# Fitting a nanobody to a primase C-terminal domain

The surface this nanobody covers combines a largely hydrophobic helix with neighboring loops and acidic side chains. It belongs to a DNA primase/nucleoside triphosphatase C-terminal domain-containing protein from Micrococcaceae.

Target sequence: MPANHFEEFLAEAVVPDREPGLGLGRDELYGLYTSWCLIHKAQLQSPDALWDALAEHGINPDSNNLSMTGPAAADYIVASAPPLV

Starting nanobody: EVQLVESGGGVVQPGRSLRLSCAASGFTISNYSMHWVRQAPGKGLEWIGNINRRGTTDYNPSLKSLVTISRDDSTNTLYLQMNSLRAEDTAIYYCARAGGRSDDSDEDGGVYWGKGTLVTVSS

In silico complex, binder last:
Amino acid sequence: MPANHFEEFLAEAVVPDREPGLGLGRDELYGLYTSWCLIHKAQLQSPDALWDALAEHGINPDSNNLSMTGPAAADYIVASAPPLV
Amino acid sequence: EVQLVESGGGVVQPGRSLRLSCAASGFTISNYSMHWVRQAPGKGLEWIGNINRRGTTDYNPSLKSLVTISRDDSTNTLYLQMNSLRAEDTAIYYCARAGGRSDDSDEDGGVYWGKGTLVTVSS
Repeated sequence: MPANHFEEFLAEAVVPDREPGLGLGRDELYGLYTSWCLIHKAQLQSPDALWDALAEHGINPDSNNLSMTGPAAADYIVASAPPLV
Repeated sequence: EVQLVESGGGVVQPGRSLRLSCAASGFTISNYSMHWVRQAPGKGLEWIGNINRRGTTDYNPSLKSLVTISRDDSTNTLYLQMNSLRAEDTAIYYCARAGGRSDDSDEDGGVYWGKGTLVTVSS
């Protein structure tokens, strides 16, 4: 599973926020990545692999100005659902 | 303990408006992205939209003209305003807390869900 699926993930799931701010945290980034992998049937990589890929793209998972795209946010939240009644 | 309790559901006539509330406890809602999701009978979950930590909203494009998400930091409450309700808006409506800035030791994503509130749109 080549590291290049991280480029596809980033292109689809995140966008720079209009306003500078807190950005996405590690939990959001990994959760977003996990949901993207599930939908694309991609092999899930470790959090450390994700952090390394982000660093290659100049993204600090502790300090960035990224936002989720609408579709990625929808997928992330829906994928997190517990068994609902 | 983190809890989310939705309220304001019930039976409404088509064309009417309704505001749902989501009372949060155990955390401060302005520190997290908050989301609304719904599930119509016999259907999958549908994301309605979110309000991020800065207060910026984003919506499902198919619902954008009909809904408004807001929050009241003084009461720690999230709101969903729905207008021009239709029969297809009948669903259980849930609020959810997404992640924020948290340490990197937890891989579960930090998403918490409410119990849901039922909205029935019927003439």

Numbering is sequential along each chain, not by an antibody scheme. All structures and binding outcomes here are computed, not measured.

Initially, binder residues H35, V111 and W113 gather around I77 on the target helix, with framework residues L45 and W47 covering nearby hydrophobic surface. The binder's S33, R53 and R54 make polar contacts with target E28, G23 and D17, respectively. Each round makes one substitution in the parent, the best design so far.

## Round 1: H35M

Is predicted binding impaired by H35M? Yes, severely. In the parent, this CDR1 histidine rests against target I77. With methionine, no reliable binding pose emerges, so there are no new contacts to compare. A flexible chain may be a poor replacement for the flat, polar ring. H35 stays.

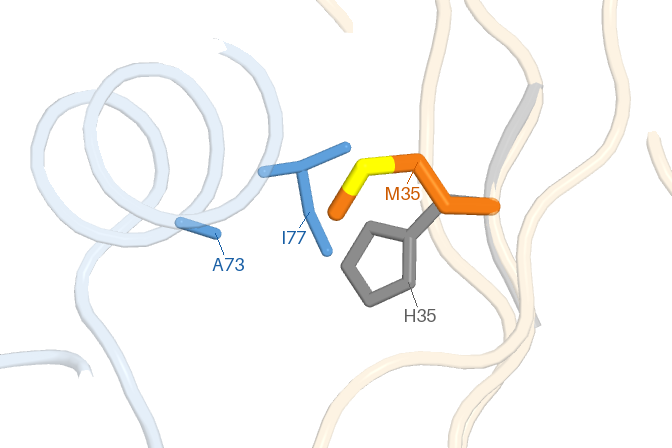
H35M laid onto the parent's pose, with the old side chain gray, the new one orange, and target A73 and I77 blue. In every panel, a dashed line is a polar contact in that particular model; only those that persist from model to model count as bonds in the text.

## Round 2: S33T

Can you tell whether S33T damages the interface? Binding is predicted to hold about level. Both side chains offer a hydroxyl, and both hydrogen-bond to target E28. Binder R54 gains a bond to the backbone of target E19 without evident benefit, and the parent is kept.

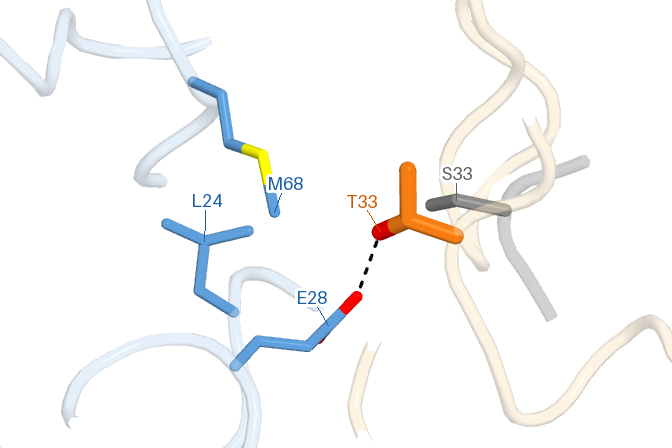
S33T beside target L24, E28 and M68.

## Round 3: S33D

Does S33D compromise binding? It doesn't; it is predicted to strengthen it. The pose shifts, and position 33 trades its hydrogen bond with target E28 for one with S67, despite lying near the like charge of target D17.

Binder H35 now also touches target M68, and binder N50 bonds to that residue's backbone. Binder W47 leaves target G70 and A73 for I77, while binder R53 releases the backbone of target G23. The gain may come from this overall reseating more than from any single bond. S33D is carried forward.

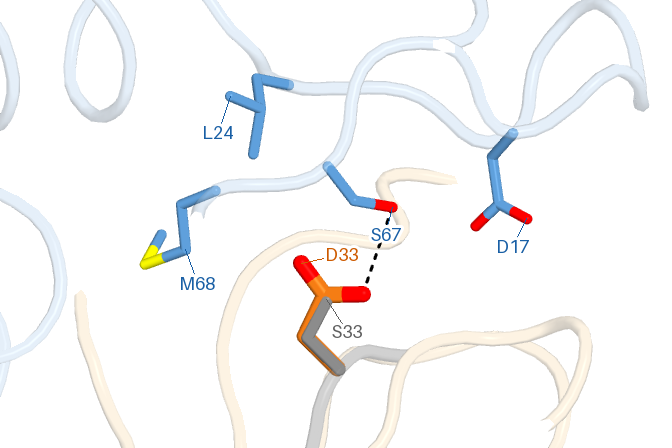
S33D, with the old binder laid onto the new pose, near target D17, L24, S67 and M68.

## Round 4: V111Y

Does the nanobody bind better with V111Y? No, it is predicted to bind far worse. This CDR3 valine nestles among Y76, I77 and S80 on the target helix. The tyrosine variant cannot be placed with confidence, plausibly because its ring is too large for that space. V111 stays.

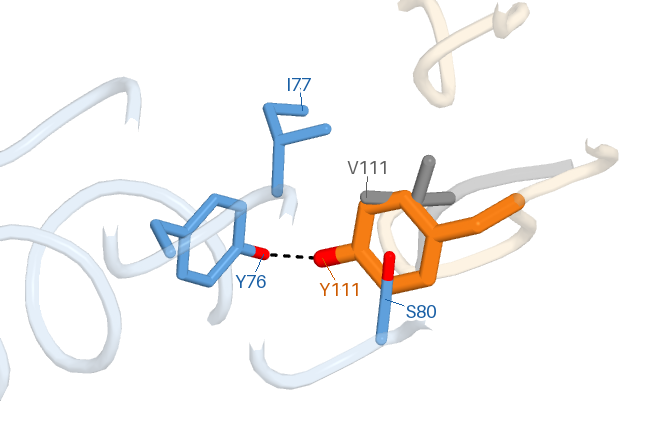
V111Y against target Y76, I77 and S80.

## Round 5: R101H

Does R101H make the binder stickier? No, it is modelled as about equally sticky. In CDR3, R101 bonds to target G23 backbone to backbone, whereas histidine only grazes target L22 and G23. This contact seems to contribute little in the current parent, which is retained.

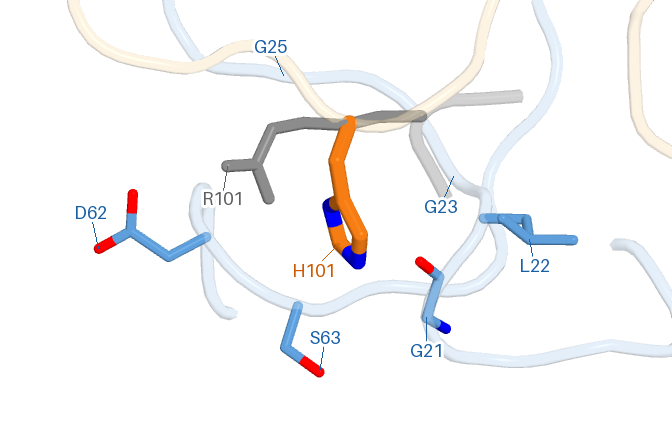
R101H near target L22, G23 and D62.

## Round 6: R54G

Does R54G confer improved recognition of the target? Yes, predicted recognition improves greatly. The CDR2 arginine forms a salt bridge with target D17 but also lies against the positively charged target R18. Glycine removes that repulsion and bonds to D17 through its backbone.

Nearby, binder N52 settles against target D17. Binder R53 gains contact with target G21 and a hydrogen bond to N65, giving up one to the L66 backbone. Relief from crowding and like charge probably lets the loop fit better, outweighing the lost salt bridge. R54G joins S33D in the parent.

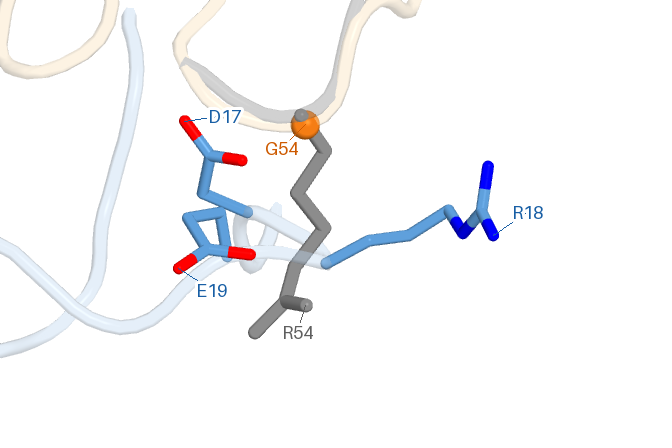
R54G beside target D17, R18 and E19.

## Round 7: V111T

Is binding impaired by V111T? Yes, the predicted loss is large. Threonine touches and hydrogen-bonds to target S80 but gives up valine's packing against Y76 and I77. Binder G109 loses its backbone bond to target Y76, and binder R53 loses packing with target E19 and G21. Since threonine is about valine's size, this result and the tyrosine result suggest that the site needs both compactness and hydrophobicity. V111 stays.

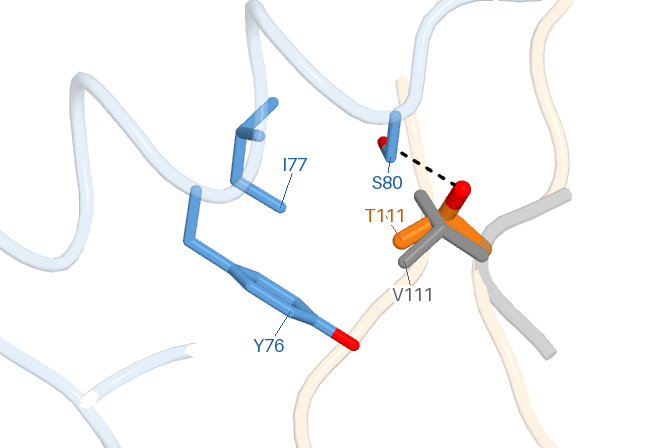
V111T against target Y76, I77 and S80.

## Round 8: D58Q

Would you say D58Q damages the interface? No, predicted binding holds. Glutamine preserves both hydrogen bonds of this CDR2 aspartate, to target T69 and the G70 backbone, so the negative charge appears dispensable. It adds packing against T69, while binder N50 loses its bond to target M68. The parent keeps D58.

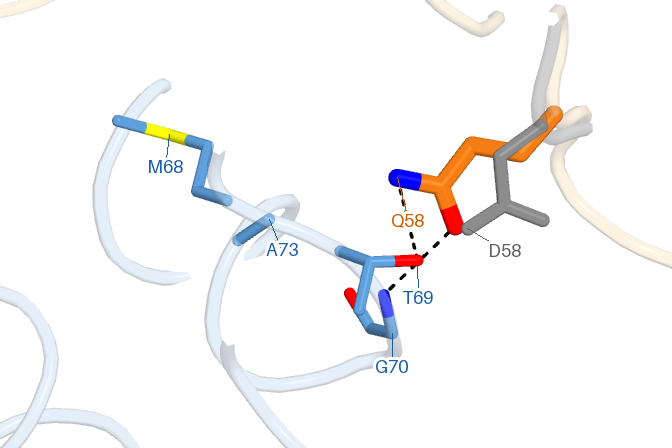
D58Q near target M68, T69, G70 and A73.

## Round 9: A98G

Does A98G compromise binding? Yes, computed binding is weaker. This CDR3 alanine lightly brushes target E28, M68 and I77, and glycine brushes only I77. Hydrogen bonds from binder R101 to target D62 and from binder G109 to target Y76 also disappear. The methyl group may help hold CDR3 in shape, whereas glycine allows more motion. A98 stays.

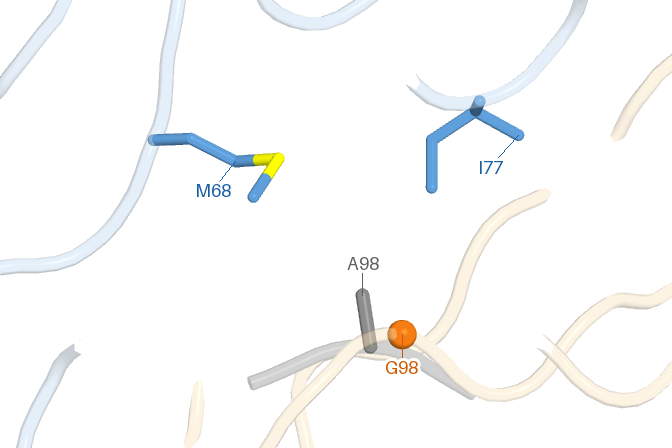
A98G beside target M68 and I77.

## Round 10: R53F

Does the nanobody bind better with R53F? No, far worse in the prediction. Binder R53 lies along target D17, E19 and G21, with a salt bridge and a backbone bond to D17 and hydrogen bonds to N65 and the E19 backbone. Phenylalanine rests against target D17, R18 and E19 but makes none of those polar links, and binder G109 loses its bond to target Y76. Packing alone apparently cannot compensate, and R53 stays.

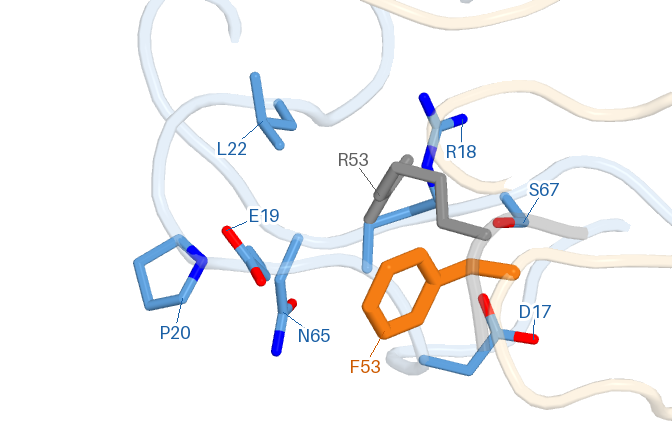
R53F among target D17, R18, E19 and N65.

## Round 11: D58N

Does D58N make the binder stickier? No, it is predicted to be much less sticky. Asparagine still bonds to target T69 but misses the G70 backbone, and binder R53 loses some of its contacts with target D17 and E19. Because neutral glutamine is tolerated, charge alone is an unlikely cause. The G70 bond, shared by aspartate and glutamine, is a better candidate. D58 stays.

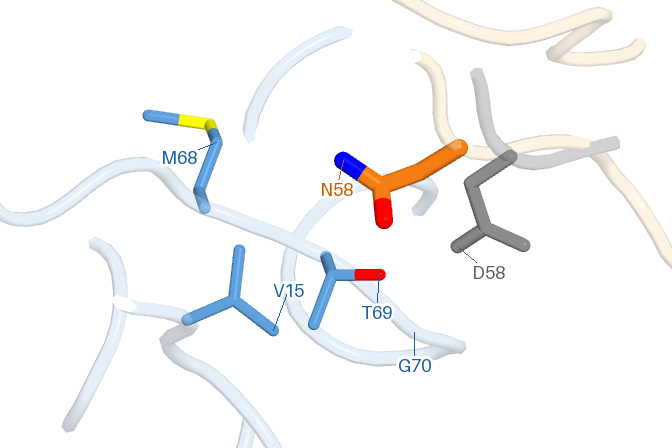
D58N near target V15, M68, T69 and G70.

## Round 12: G99Q

Does G99Q confer improved recognition? No, modelled recognition is essentially unaffected. Glutamine keeps this CDR3 position's backbone bond to target E28 and adds bonds to the backbones of target L22 and G23. However, binder N50, R101 and G109 lose their bonds to the target, so gains and losses may cancel. The substitution is not kept.

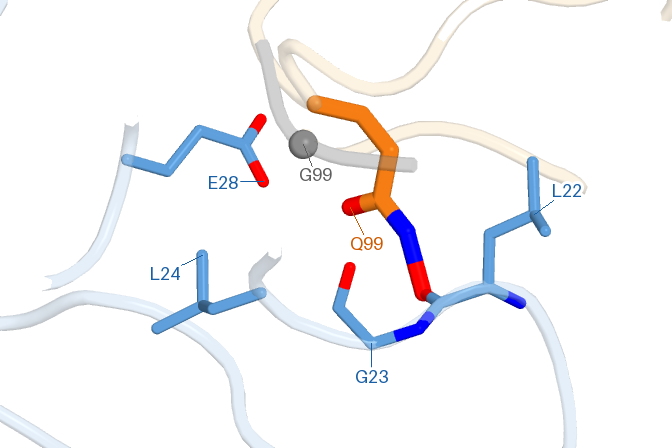
G99Q beside target L22, G23, L24 and E28.

## Round 13: R53Y

Is predicted binding impaired by R53Y? Yes, heavily. Tyrosine lies against target D17, E19 and L22, but its hydroxyl recovers none of arginine's hydrogen bonds, and a neutral ring cannot form the salt bridge. Binder G109 again releases target Y76. This acidic loop seems to prefer a flexible, positive partner, and R53 stays.

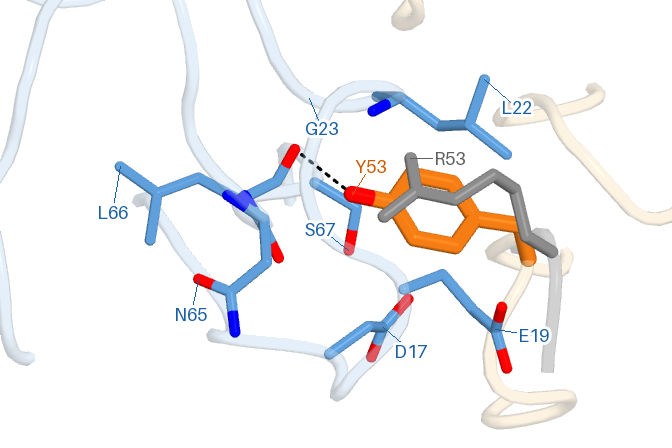
R53Y among target D17, E19, L22 and N65.

## Round 14: D33S

Can you tell whether the reversion D33S damages the interface? Yes, binding is expected to suffer. In the current parent, D33 only skims target S67 and M68, and serine makes no consistent contact. Yet binder N50 loses its bond to target M68, and binder G99 its bond to target E28. Aspartate probably acts indirectly by positioning the surrounding loops, and it is retained.

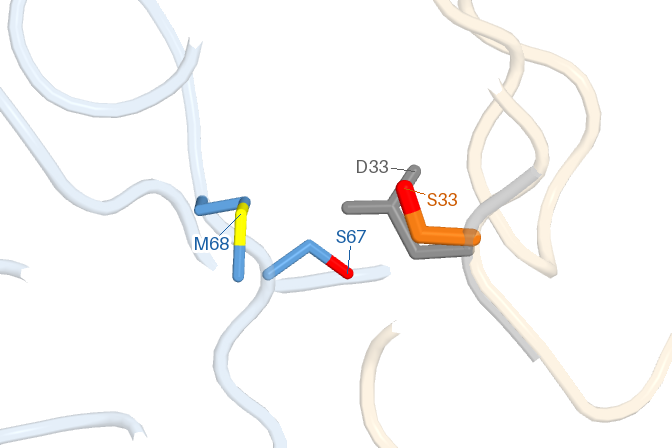
D33S beside target S67 and M68.

## Round 15: R53L

Does R53L compromise binding? Yes, predicted binding is weaker. Leucine preserves the backbone bond to target D17 and the packing against G21, but loses the salt bridge and side-chain hydrogen bonds. What it preserves may explain why it costs less than the aromatic residues do. R53 stays.

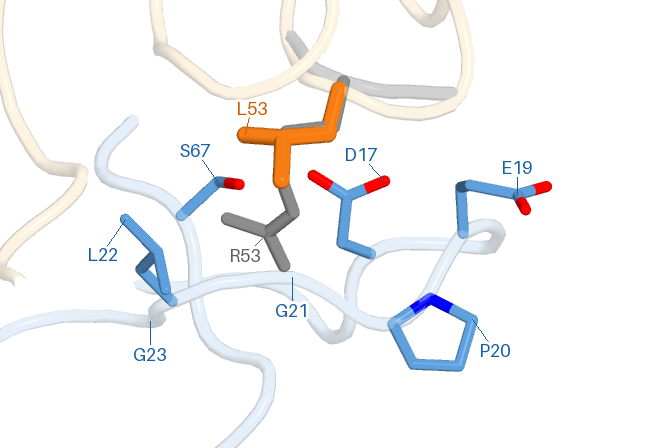
R53L near target D17, E19 and G21.

## Round 16: H35L

Does the nanobody bind better with H35L? No, it is computed to bind far worse. Histidine sits against target M68 and I77 in this parent, while the leucine variant yields no dependable pose to inspect. Taken with methionine, this suggests that hydrophobicity is not enough and that histidine's shape or polarity matters. H35 stays.

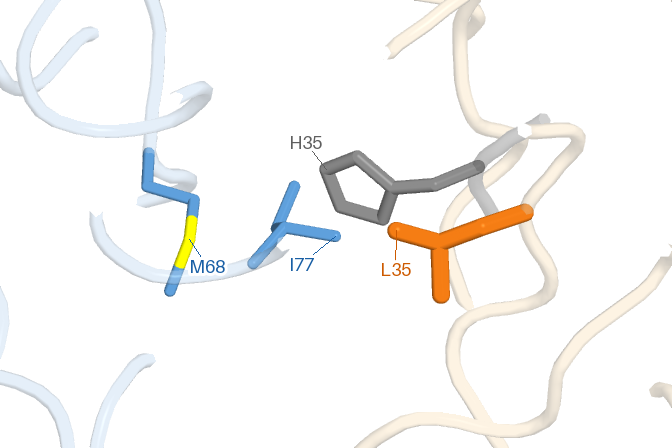
H35L beside target M68 and I77.

## Round 17: R53I

Does R53I make the binder stickier? No, much less sticky, by prediction. Of arginine's contacts, isoleucine keeps only the backbone bond to target D17. Unlike leucine, it does not pack against target G21, perhaps because it branches closer to the backbone. The parent is unchanged.

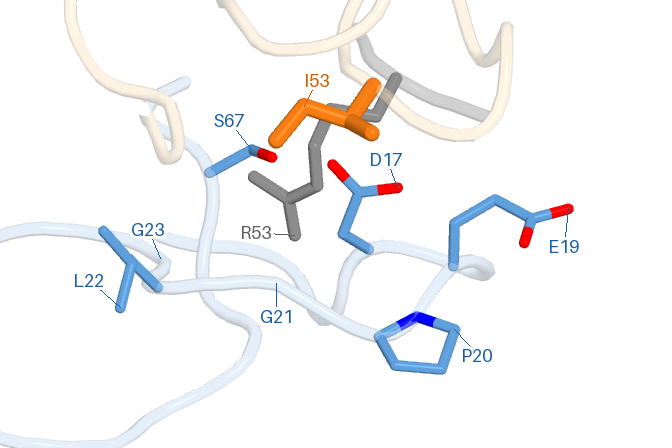
R53I near target D17, E19 and G21.

## Round 18: D33L

Does D33L confer improved recognition? No, predicted recognition worsens sharply. Leucine makes fuller contact with target S67 and M68 than aspartate does, but binder R53 loses its hydrogen bonds to target E19 and N65, and binder R101 its bond to target D62. Hydrophobic bulk here may push the neighboring loops out of register. D33 stays.

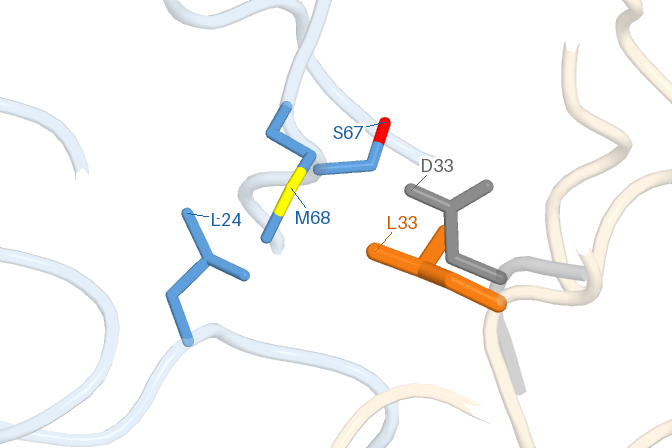
D33L beside target L24, S67 and M68.

## Round 19: R53N

Is binding impaired by R53N? Yes, the predicted impairment is large. Asparagine replaces arginine's whole network with packing against target R18. Binder N31 and D33 gain hydrogen bonds to target R18 and M68, respectively, but binder G54 and R101 lose theirs to target D17 and D62. Polarity without arginine's reach and charge appears insufficient, and R53 stays.

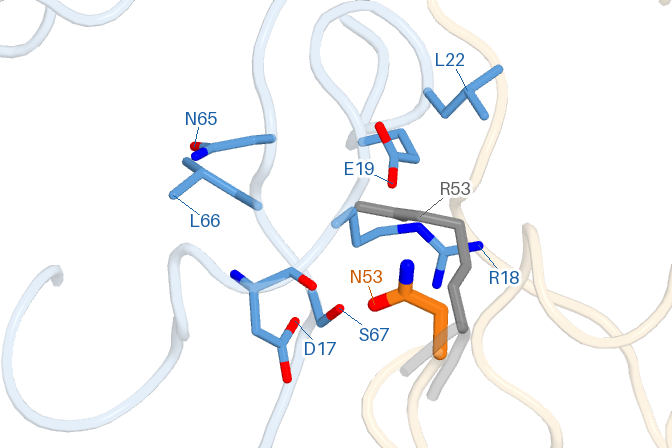
R53N among target D17, R18, E19 and N65.

## What this target wants

The best design is S33D/R54G. It is predicted to bind far better than the starting nanobody, with moderate confidence in the modelled interface.

Final sequence: EVQLVESGGGVVQPGRSLRLSCAASGFTISNYDMHWVRQAPGKGLEWIGNINRGGTTDYNPSLKSLVTISRDDSTNTLYLQMNSLRAEDTAIYYCARAGGRSDDSDEDGGVYWGKGTLVTVSS

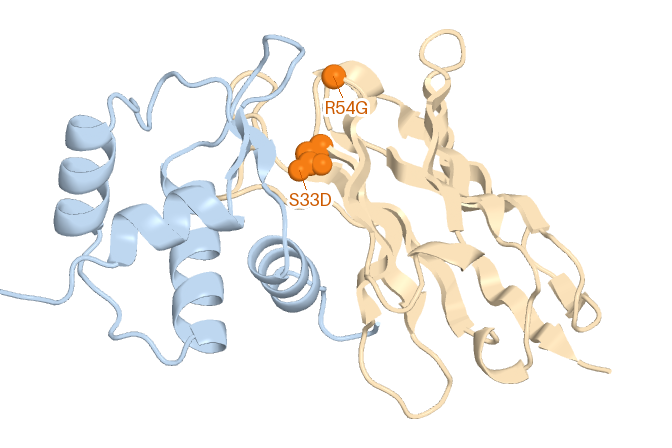
The final complex, with the target pale blue, the binder pale orange and the S33D/R54G positions shown as orange spheres.

On the target helix, the predictions favor close packing around I77 by binder H35, W47, V111 and W113, with binder L45 against target V78. Position 35 prefers histidine to methionine or leucine, and position 111 prefers compact, nonpolar valine to a bulky or polar replacement. The framework contacts are untested by substitution.

At the target's D17 loop, they favor long, positive arginine at binder position 53 beside glycine at 54. Aromatic, aliphatic and short polar replacements at 53 all lower predicted binding, and arginine at 54, close to target R18, is best avoided.

Between these regions, the predictions favor aspartate at binder position 33, alanine over glycine at 98, and a side chain at 58 that bonds to both target T69 and G70, as aspartate and glutamine do. Binder positions 99 and 101 each tolerate the one substitution tried. Throughout, a new local contact is worth judging alongside the bonds lost elsewhere in the interface.